# Editing a nanobody against an ArsR family regulator

The target was a DNA-binding transcriptional regulator of the ArsR family, from Actinomycetota.

Target sequence: MSNRSSVVVADRGELPGRPSEEEVRELARVFGLLADPGRLRLMAALRECDEMCVCDLAASAGQSVSAASHALRLLRAHRVVKVRRAGRTAHYSLADSHVRMLLDLAVTHIGHGDV

Starting nanobody, numbered sequentially along the chain: QVQLVESGGGLVRTGGSLRLSCAASGSSLANSIVKWYRQAPGLQREWIATIGPPDSHSYASSVEGRFTGSRENEETVYLYLNNLEPEDTAVYYCEVIVIRIFRSYWGQGTQVTVSS

Predicted complex (target, then binder):
């Protein structure tokens, strides 16, 4: 009856595993969000300024406050950006270092494509 | 075409203050992100400040509390350098980043020298 459990848990220090079907669909949604130049401009601003309010993001990206606010909510829903509230002001930033690295890699790739 | 000029550098004693400016011709800086860097002799260029429009400011720990960025008009971004130390001696550069068109521009630099 009582066996000592022999479950071996694999070390998590290796490369990322294969995504599940659900994870593949979420990846597709995230890349779909990134396929929009307007949302890319908001992310580019946050890549340069670590944290910005909606008004400053809109001004930097050349968008209305309404459009920037809507885009930021979509990005937040997919954890591409995060928000910090200070009183009545919402401050946005990139969700984590992985999002920043993704943008960096994409920009680097585009530059190499000129060859 | 956008031309950037940094100015306001000079010789100052320890504890002194300077105001650097980053000025554009041919374009407004109102919606641009401005970054300040410095390069001391024999060292790599170091980021020191980011001035986003208008309330998005950040600073390197080495200058936080002493340096302050300001947007006082649409053509110029300022960097106020206070409580200067000999270690602040460097050529100071601005970079203007225009997000809407994904471009950046650099100035030629302005020398700051802090004497003990």
């Amino acid at each position: 009856m009582s066996n000592r459990s022999s479950v071996v848990v694999a070390d998590r220090g290796e490369l990322p595993g294969r995504p599940s079907e659900e994870e593949v669909r979420e990846l597709a949604r995230v890349f779909g969000l990134l396929a929009d130049p307007g949302r890319l401009r908001l992310m580019a601003a946050l890549r340069e300024c670590d944290e910005m309010c909606v008004c400053d993001l809109a001004a930097s990206a050349g968008q209305s406050v309404s459009a920037a606010s809507h885009a930021l909510r979509l990005l937040r829903a997919h954890r591409v950006v995060k928000v910090r509230r200070a009183g009545r002001t919402a401050h946005y930033s990139l969700a984590d270092s992985h999002v920043r690295m993704l943008l960096d890699l994409a920009v680097t790739h585009i530059g190499h494509g000129d060859v | 075409q956008v031309q950037l000029v940094e100015s306001g550098g000079g010789l100052v004693r320890t504890g002194g203050s300077l105001r650097l400016s980053c000025a554009a011709s041919g374009s407004s800086l109102a919606n641009s992100i401005v970054k300040w860097y410095r390069q001391a002799p024999g060292l790599q260029r170091e980021w020191i400040a980011t001035i986003g429009p208008p309330d998005s400011h950040s600073y390197a720990s080495s200058v936080e509390g002493r340096f302050t960025g300001s947007r006082e008009n649409e053509e110029t971004v300022y960097l106020y350098l206070n409580n200067l130390e000999p270690e602040d001696t460097a050529v100071y550069y601005c970079e203007v980043i225009v997000i809407r068109i994904f471009r950046s521009y650099w100035g030629q630099g302005t020398q700051v020298t802090v004497s003990s």

All structures and outcomes were computed predictions, not experimental measurements.

## 1. p.Pro53Asp

The predicted outcome of p.Pro53Asp for target engagement was a large loss. In the binder's CDR2, Pro53 had rested against target Met52, whereas the variant could not be placed reliably. A carboxylate may have been unwelcome beside methionine and near the target's acidic Asp56.

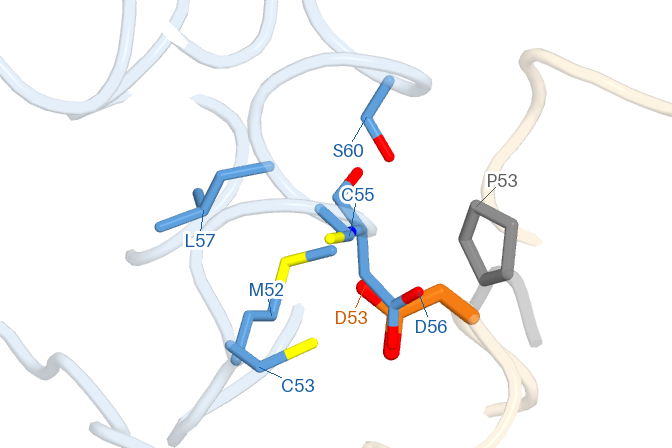
The p.Pro53Asp variant overlaid on the earlier pose near target Met52 and Asp56, with the old side chain gray, the new orange and target residues blue. Dashes in these pictures mark polar contacts in a single prediction; some don't hold up in repeat predictions, and the text doesn't count them.

## 2. p.Gly52Phe

Under p.Gly52Phe, predicted affinity fell sharply. Gly52 in CDR2 had only grazed target Cys49, and the aromatic replacement left the binding mode uncertain. The contacts did not explain the loss in this background.

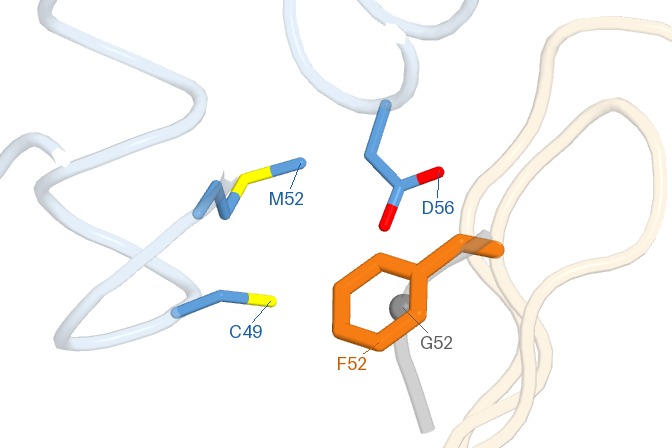
The p.Gly52Phe edit beside target Cys49, Met52 and Asp56.

## 3. p.Asn31Trp/p.Thr50Ile/p.Arg100Lys

The p.Asn31Trp/p.Thr50Ile/p.Arg100Lys variant was modelled as a far worse binder than the running best. Asn31 (CDR1) had contacted target Ala59, Thr50 (CDR2) had met Cys49, and Arg100 (CDR3) had touched Gly62 while hydrogen-bonding through its backbone to Arg41. No dependable complex emerged, and this round could not separate the three edits.

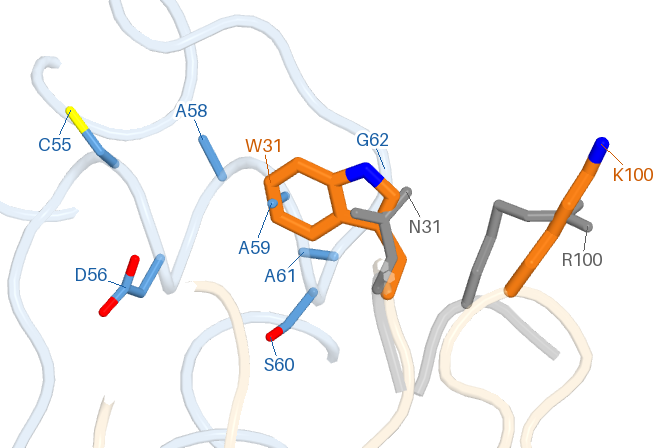
The p.Asn31Trp/p.Arg100Lys edits overlaid on the earlier pose near target Ala59 to Gly62.

## 4. p.Gly52Asp/p.Pro54Ala/p.Phe102Gln

The computed outcome of p.Gly52Asp/p.Pro54Ala/p.Phe102Gln was a severe loss, with no trustworthy pose. Previously, Gly52 and Pro54 in CDR2 had bordered target Cys49 and Asp56 respectively, and Phe102 in CDR3 had lain against Arg41. Added negative charge or reduced nonpolar packing could have been responsible.

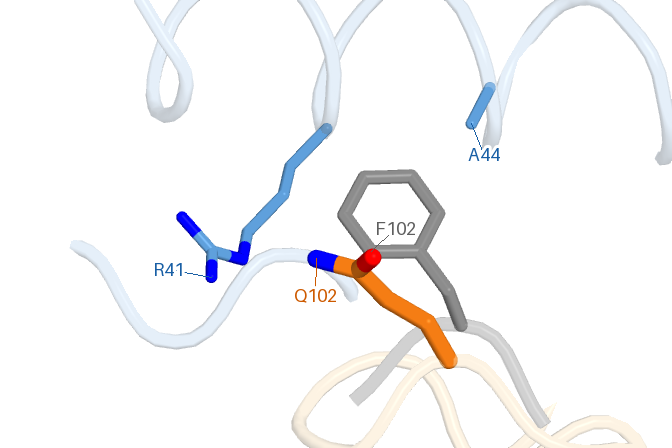
The p.Phe102Gln edit overlaid on the earlier pose near target Arg41 and Ala44.

## 5. p.Thr50Leu/p.Pro53Gly

Under p.Thr50Leu/p.Pro53Gly, expected affinity hardly moved. Leu50 preserved the contact with target Cys49, while Gly53 gave up Met52 and only brushed Asp56. New contacts from binder Asp55 to target Cys53, and from binder Ser56 to target Asp56, may have compensated. Proline was evidently dispensable here, but the starting design remained the running best.

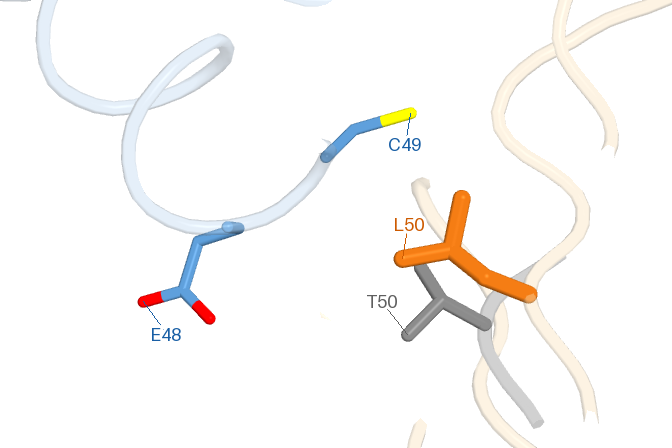
The p.Thr50Leu edit beside target Glu48 and Cys49.

## 6. p.Phe102Leu/p.Ser104Tyr

The p.Phe102Leu/p.Ser104Tyr variant was predicted to bind better than the running best, and replaced it. In CDR3, Leu102 traded the ring's packing against target Arg41 for a glancing contact with Ala44. Tyr104 just reached Glu48, where serine had made no steady contact, and binder Ile99 gained target Ala61. These modest changes did not reveal which edit helped.

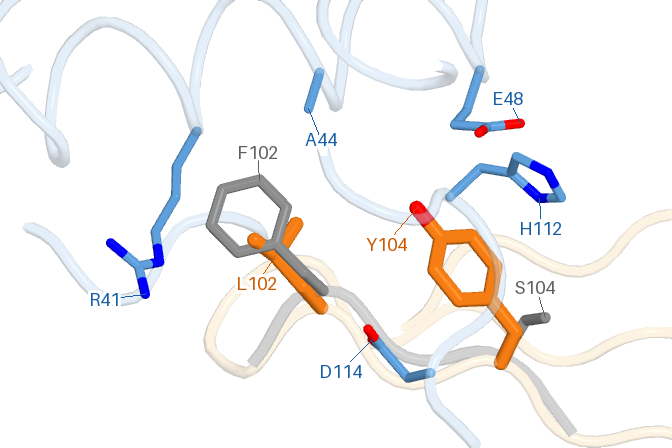
The p.Phe102Leu/p.Ser104Tyr edits near target Arg41, Ala44 and Glu48.

## 7. p.Ile97Arg

The modelled outcome of p.Ile97Arg was a large loss. Ile97 in CDR3 had leaned on target Glu48, and although arginine might have formed a salt bridge there, no convincing complex resulted. The site probably favored compact, nonpolar packing against the glutamate's aliphatic stem.

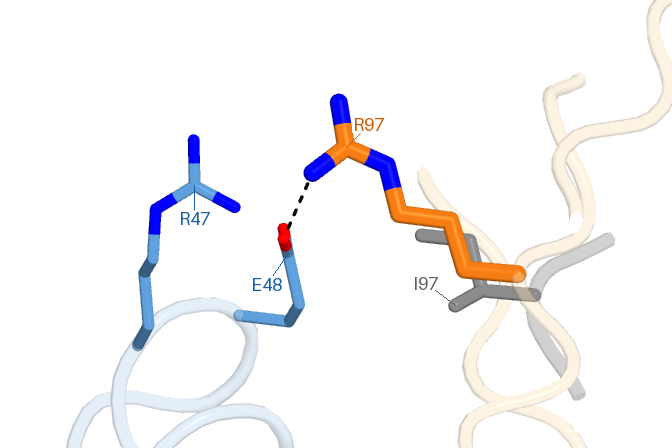
The p.Ile97Arg edit beside target Arg47 and Glu48.

## 8. p.Asn31Asp/p.Arg100Lys/p.Arg103Ser

Under p.Asn31Asp/p.Arg100Lys/p.Arg103Ser, predicted affinity dropped steeply and the pose became unreliable. Asn31 had touched target Ala59, and Arg100 had made backbone hydrogen bonds to Arg41 and Ser60 while contacting Ala61 and Gly62. Arg103 in CDR3 had lacked a steady partner. As in round 3, positions 31 and 100 changed together, leaving the cause unresolved.

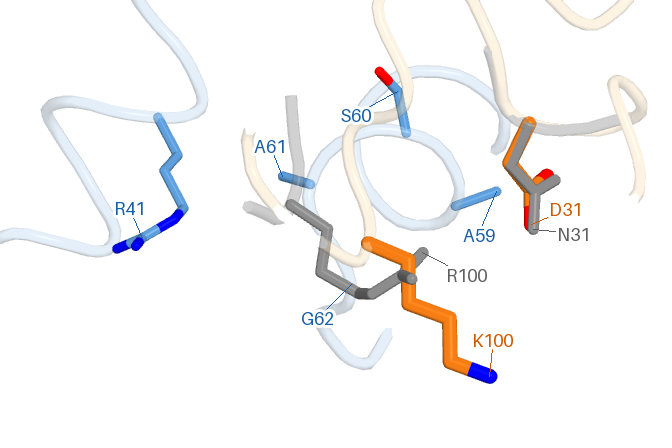
The p.Asn31Asp/p.Arg100Lys edits overlaid on the earlier pose near target Arg41 and Ala59 to Gly62.

## 9. p.Asn31Trp

The p.Asn31Trp variant was computed to be a much poorer binder than the running best. Replacing the small amide beside target Ala59 with an indole was enough to leave the complex ill-defined, suggesting a close fit at this CDR1 site. Tryptophan could therefore have accounted for round 3 without any harm from Lys100.

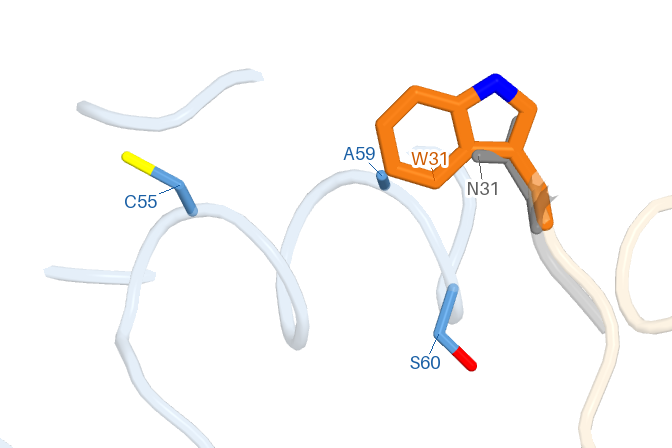
The p.Asn31Trp edit overlaid on the earlier pose near target Cys55, Ala59 and Ser60.

## 10. p.Pro54Ser

The predicted outcome of p.Pro54Ser was an improvement, and the edit was carried forward. Pro54 had scarcely touched target Asp56, whereas serine hydrogen-bonded to it through both backbone and side chain. Proline lacks an amide hydrogen, so supplying that donor plausibly helped. Binder Asp55 also gained a backbone bond to Asp56, and Lys35 bonded to the backbone of target Glu48. The binder's Ser56 lost its bond to Glu51, and Ile99 left Ala61.

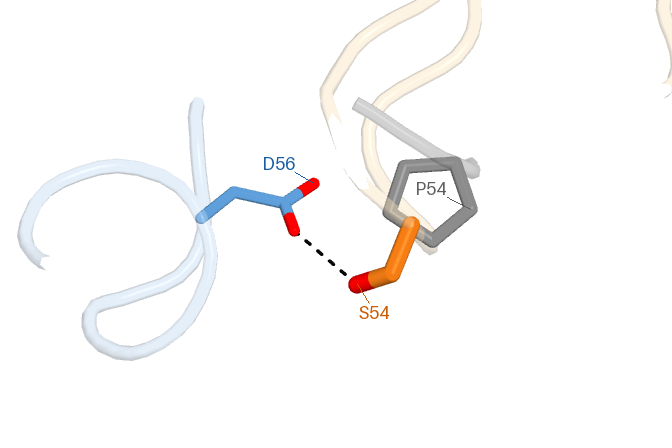
The p.Pro54Ser edit beside target Asp56.

## 11. p.Ser54Pro/p.Ser56Arg

Under p.Ser54Pro/p.Ser56Arg, modelled affinity moved downward. Both CDR2 serines had hydrogen-bonded to target Asp56, but Pro54 merely rested against it. Arg56 instead formed a salt bridge with target Glu51 and a hydrogen bond to His91, while approaching the like-charged Arg84. These new interactions apparently did not repay the loss of the Asp56 network.

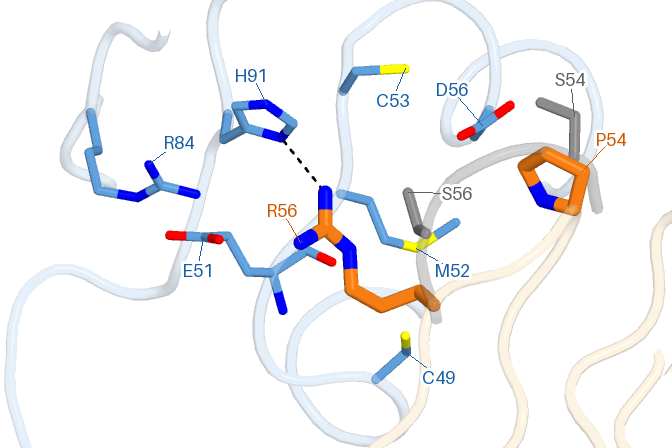
The p.Ser54Pro/p.Ser56Arg edits among target Glu51, Asp56, Arg84 and His91.

## 12. p.Leu102Ile

The p.Leu102Ile variant was expected to bind about as well as the running best, and was not retained. Both isomers only skimmed target Arg41, so the branching of this CDR3 side chain probably mattered little.

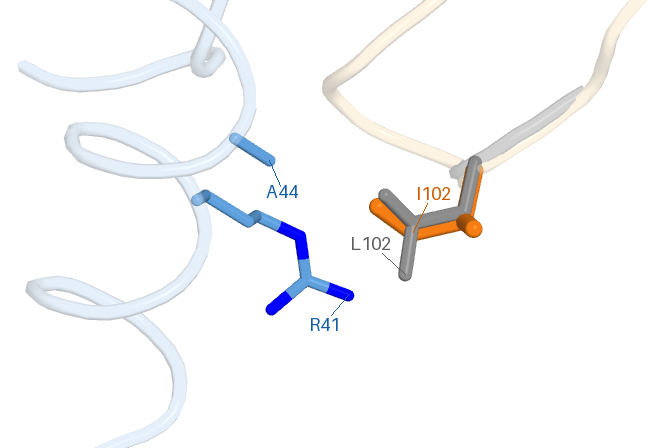
The p.Leu102Ile edit near target Arg41 and Ala44.

## 13. p.Ser54Tyr

The computed outcome of p.Ser54Tyr was essentially no change, and serine stayed. Tyrosine lost the side-chain hydrogen bond to target Asp56 but kept the backbone bond, and lay against Cys55, Asp56 and Ala59. This suggested that the backbone donor mattered most, or that packing could substitute for serine's hydroxyl.

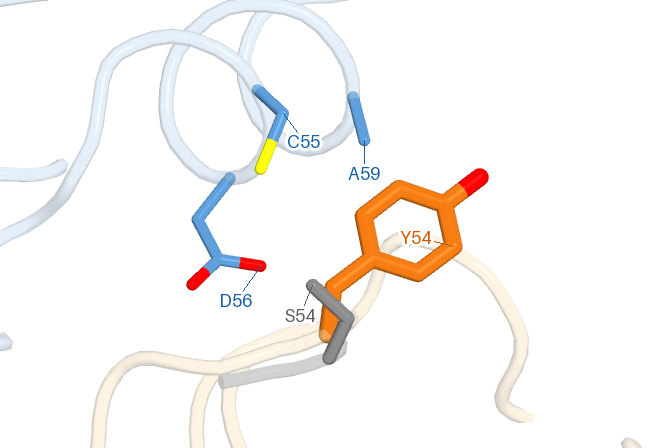
The p.Ser54Tyr edit beside target Cys55, Asp56 and Ala59.

## 14. p.Ile33Val/p.Ser54Ile/p.Ser56Lys

Under p.Ile33Val/p.Ser54Ile/p.Ser56Lys, predicted affinity declined. Ile33 in CDR1 had covered target Ala45, Glu48, Cys49 and Met52, but the shorter valine reached only Cys49. Ile54 and Lys56 kept backbone bonds to target Asp56 while losing both side-chain bonds, and binder Asp55 came close to that like charge. Thinner packing and a poorer polar network may both have contributed.

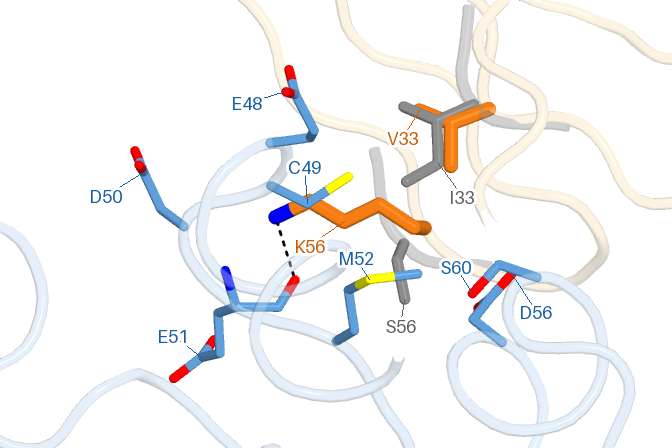
The p.Ile33Val/p.Ser56Lys edits near target Cys49, Glu51, Met52 and Asp56.

## 15. p.Gly52Phe/p.Ser58Lys/p.Leu102Phe

The p.Gly52Phe/p.Ser58Lys/p.Leu102Phe variant was modelled as a better binder and became the running best. In CDR2, Phe52 spread across target Cys49, Met52 and Asp56, where glycine had only grazed Asp56. Lys58, replacing a serine with no steady partner, made a salt bridge and a hydrogen bond to the backbone of target Glu51. Phe102 covered Arg41 and Ala44, and Tyr104 settled against Glu48, although binder Glu95 also neared that acid and Thr50 left Cys49.

No single edit could be credited. Since p.Gly52Phe alone had fared badly in round 2, its effect seemingly depended on other edits, perhaps including the replacement of Pro54.

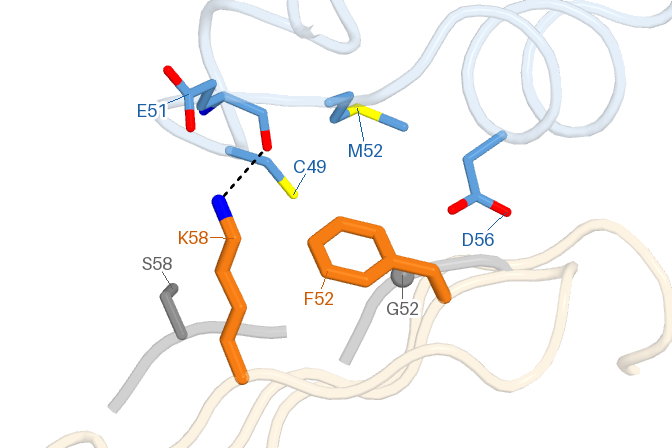
The p.Gly52Phe/p.Ser58Lys edits beside target Cys49, Glu51, Met52 and Asp56.

## 16. p.Asn31Gln/p.Ile33Glu

The predicted outcome of p.Asn31Gln/p.Ile33Glu was a large loss, without a credible pose. In CDR1, Asn31 had contacted target Ala59, and Ile33 had nestled against Cys49, Met52 and Ser60. Burying a carboxylate in this largely nonpolar patch was probably costly, although the longer Gln31 could also have interfered.

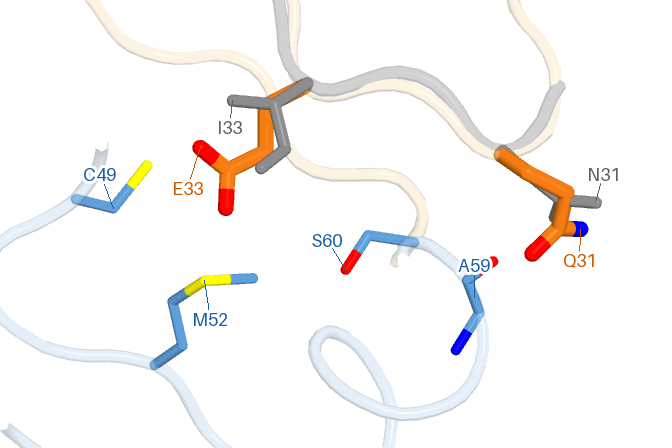
The p.Asn31Gln/p.Ile33Glu edits overlaid on the earlier pose near target Cys49, Met52, Ala59 and Ser60.

## What the predictions favored

The best design came from round 15 and carried p.Gly52Phe/p.Pro54Ser/p.Ser58Lys/p.Ser104Tyr, with Phe102 restored. It was predicted to bind far better than the start, through a confidently modelled interface.

Final sequence: QVQLVESGGGLVRTGGSLRLSCAASGSSLANSIVKWYRQAPGLQREWIATIFPSDSHKYASSVEGRFTGSRENEETVYLYLNNLEPEDTAVYYCEVIVIRIFRYYWGQGTQVTVSS

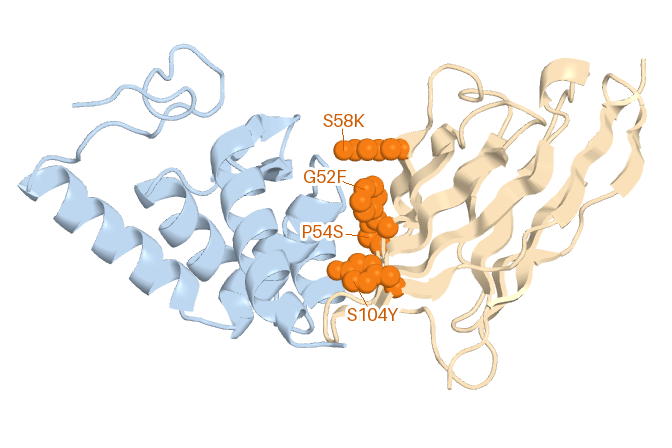
The final complex, with the target pale blue, the binder pale orange and side chains that differ from the start as orange spheres.

The predictions favored nonpolar packing along the target's helices and the adjoining Cys49 and Met52. Binder Ile33 and, in a suitable background, Phe52 covered those two loop residues. Ile97 and Tyr104 met target Glu48, while Ile99 spanned Arg41, Ala44, Ala45 and Ser60, supported by Phe102 and the backbone bonds of Arg100. The target's acids also welcomed polar partners: a backbone donor at binder position 54 and Ser56 for Asp56, Lys35 for the Glu48 backbone, and Lys58 for Glu51.

The models argued against proline at binder position 54, charge at 97, and acids at 33, 52 or 53. They also disfavored long basic residues at 56 and every tested replacement of Asn31. Among these cautions, only Asp53, Pro54, Arg97 and Trp31 rested on single-edit comparisons.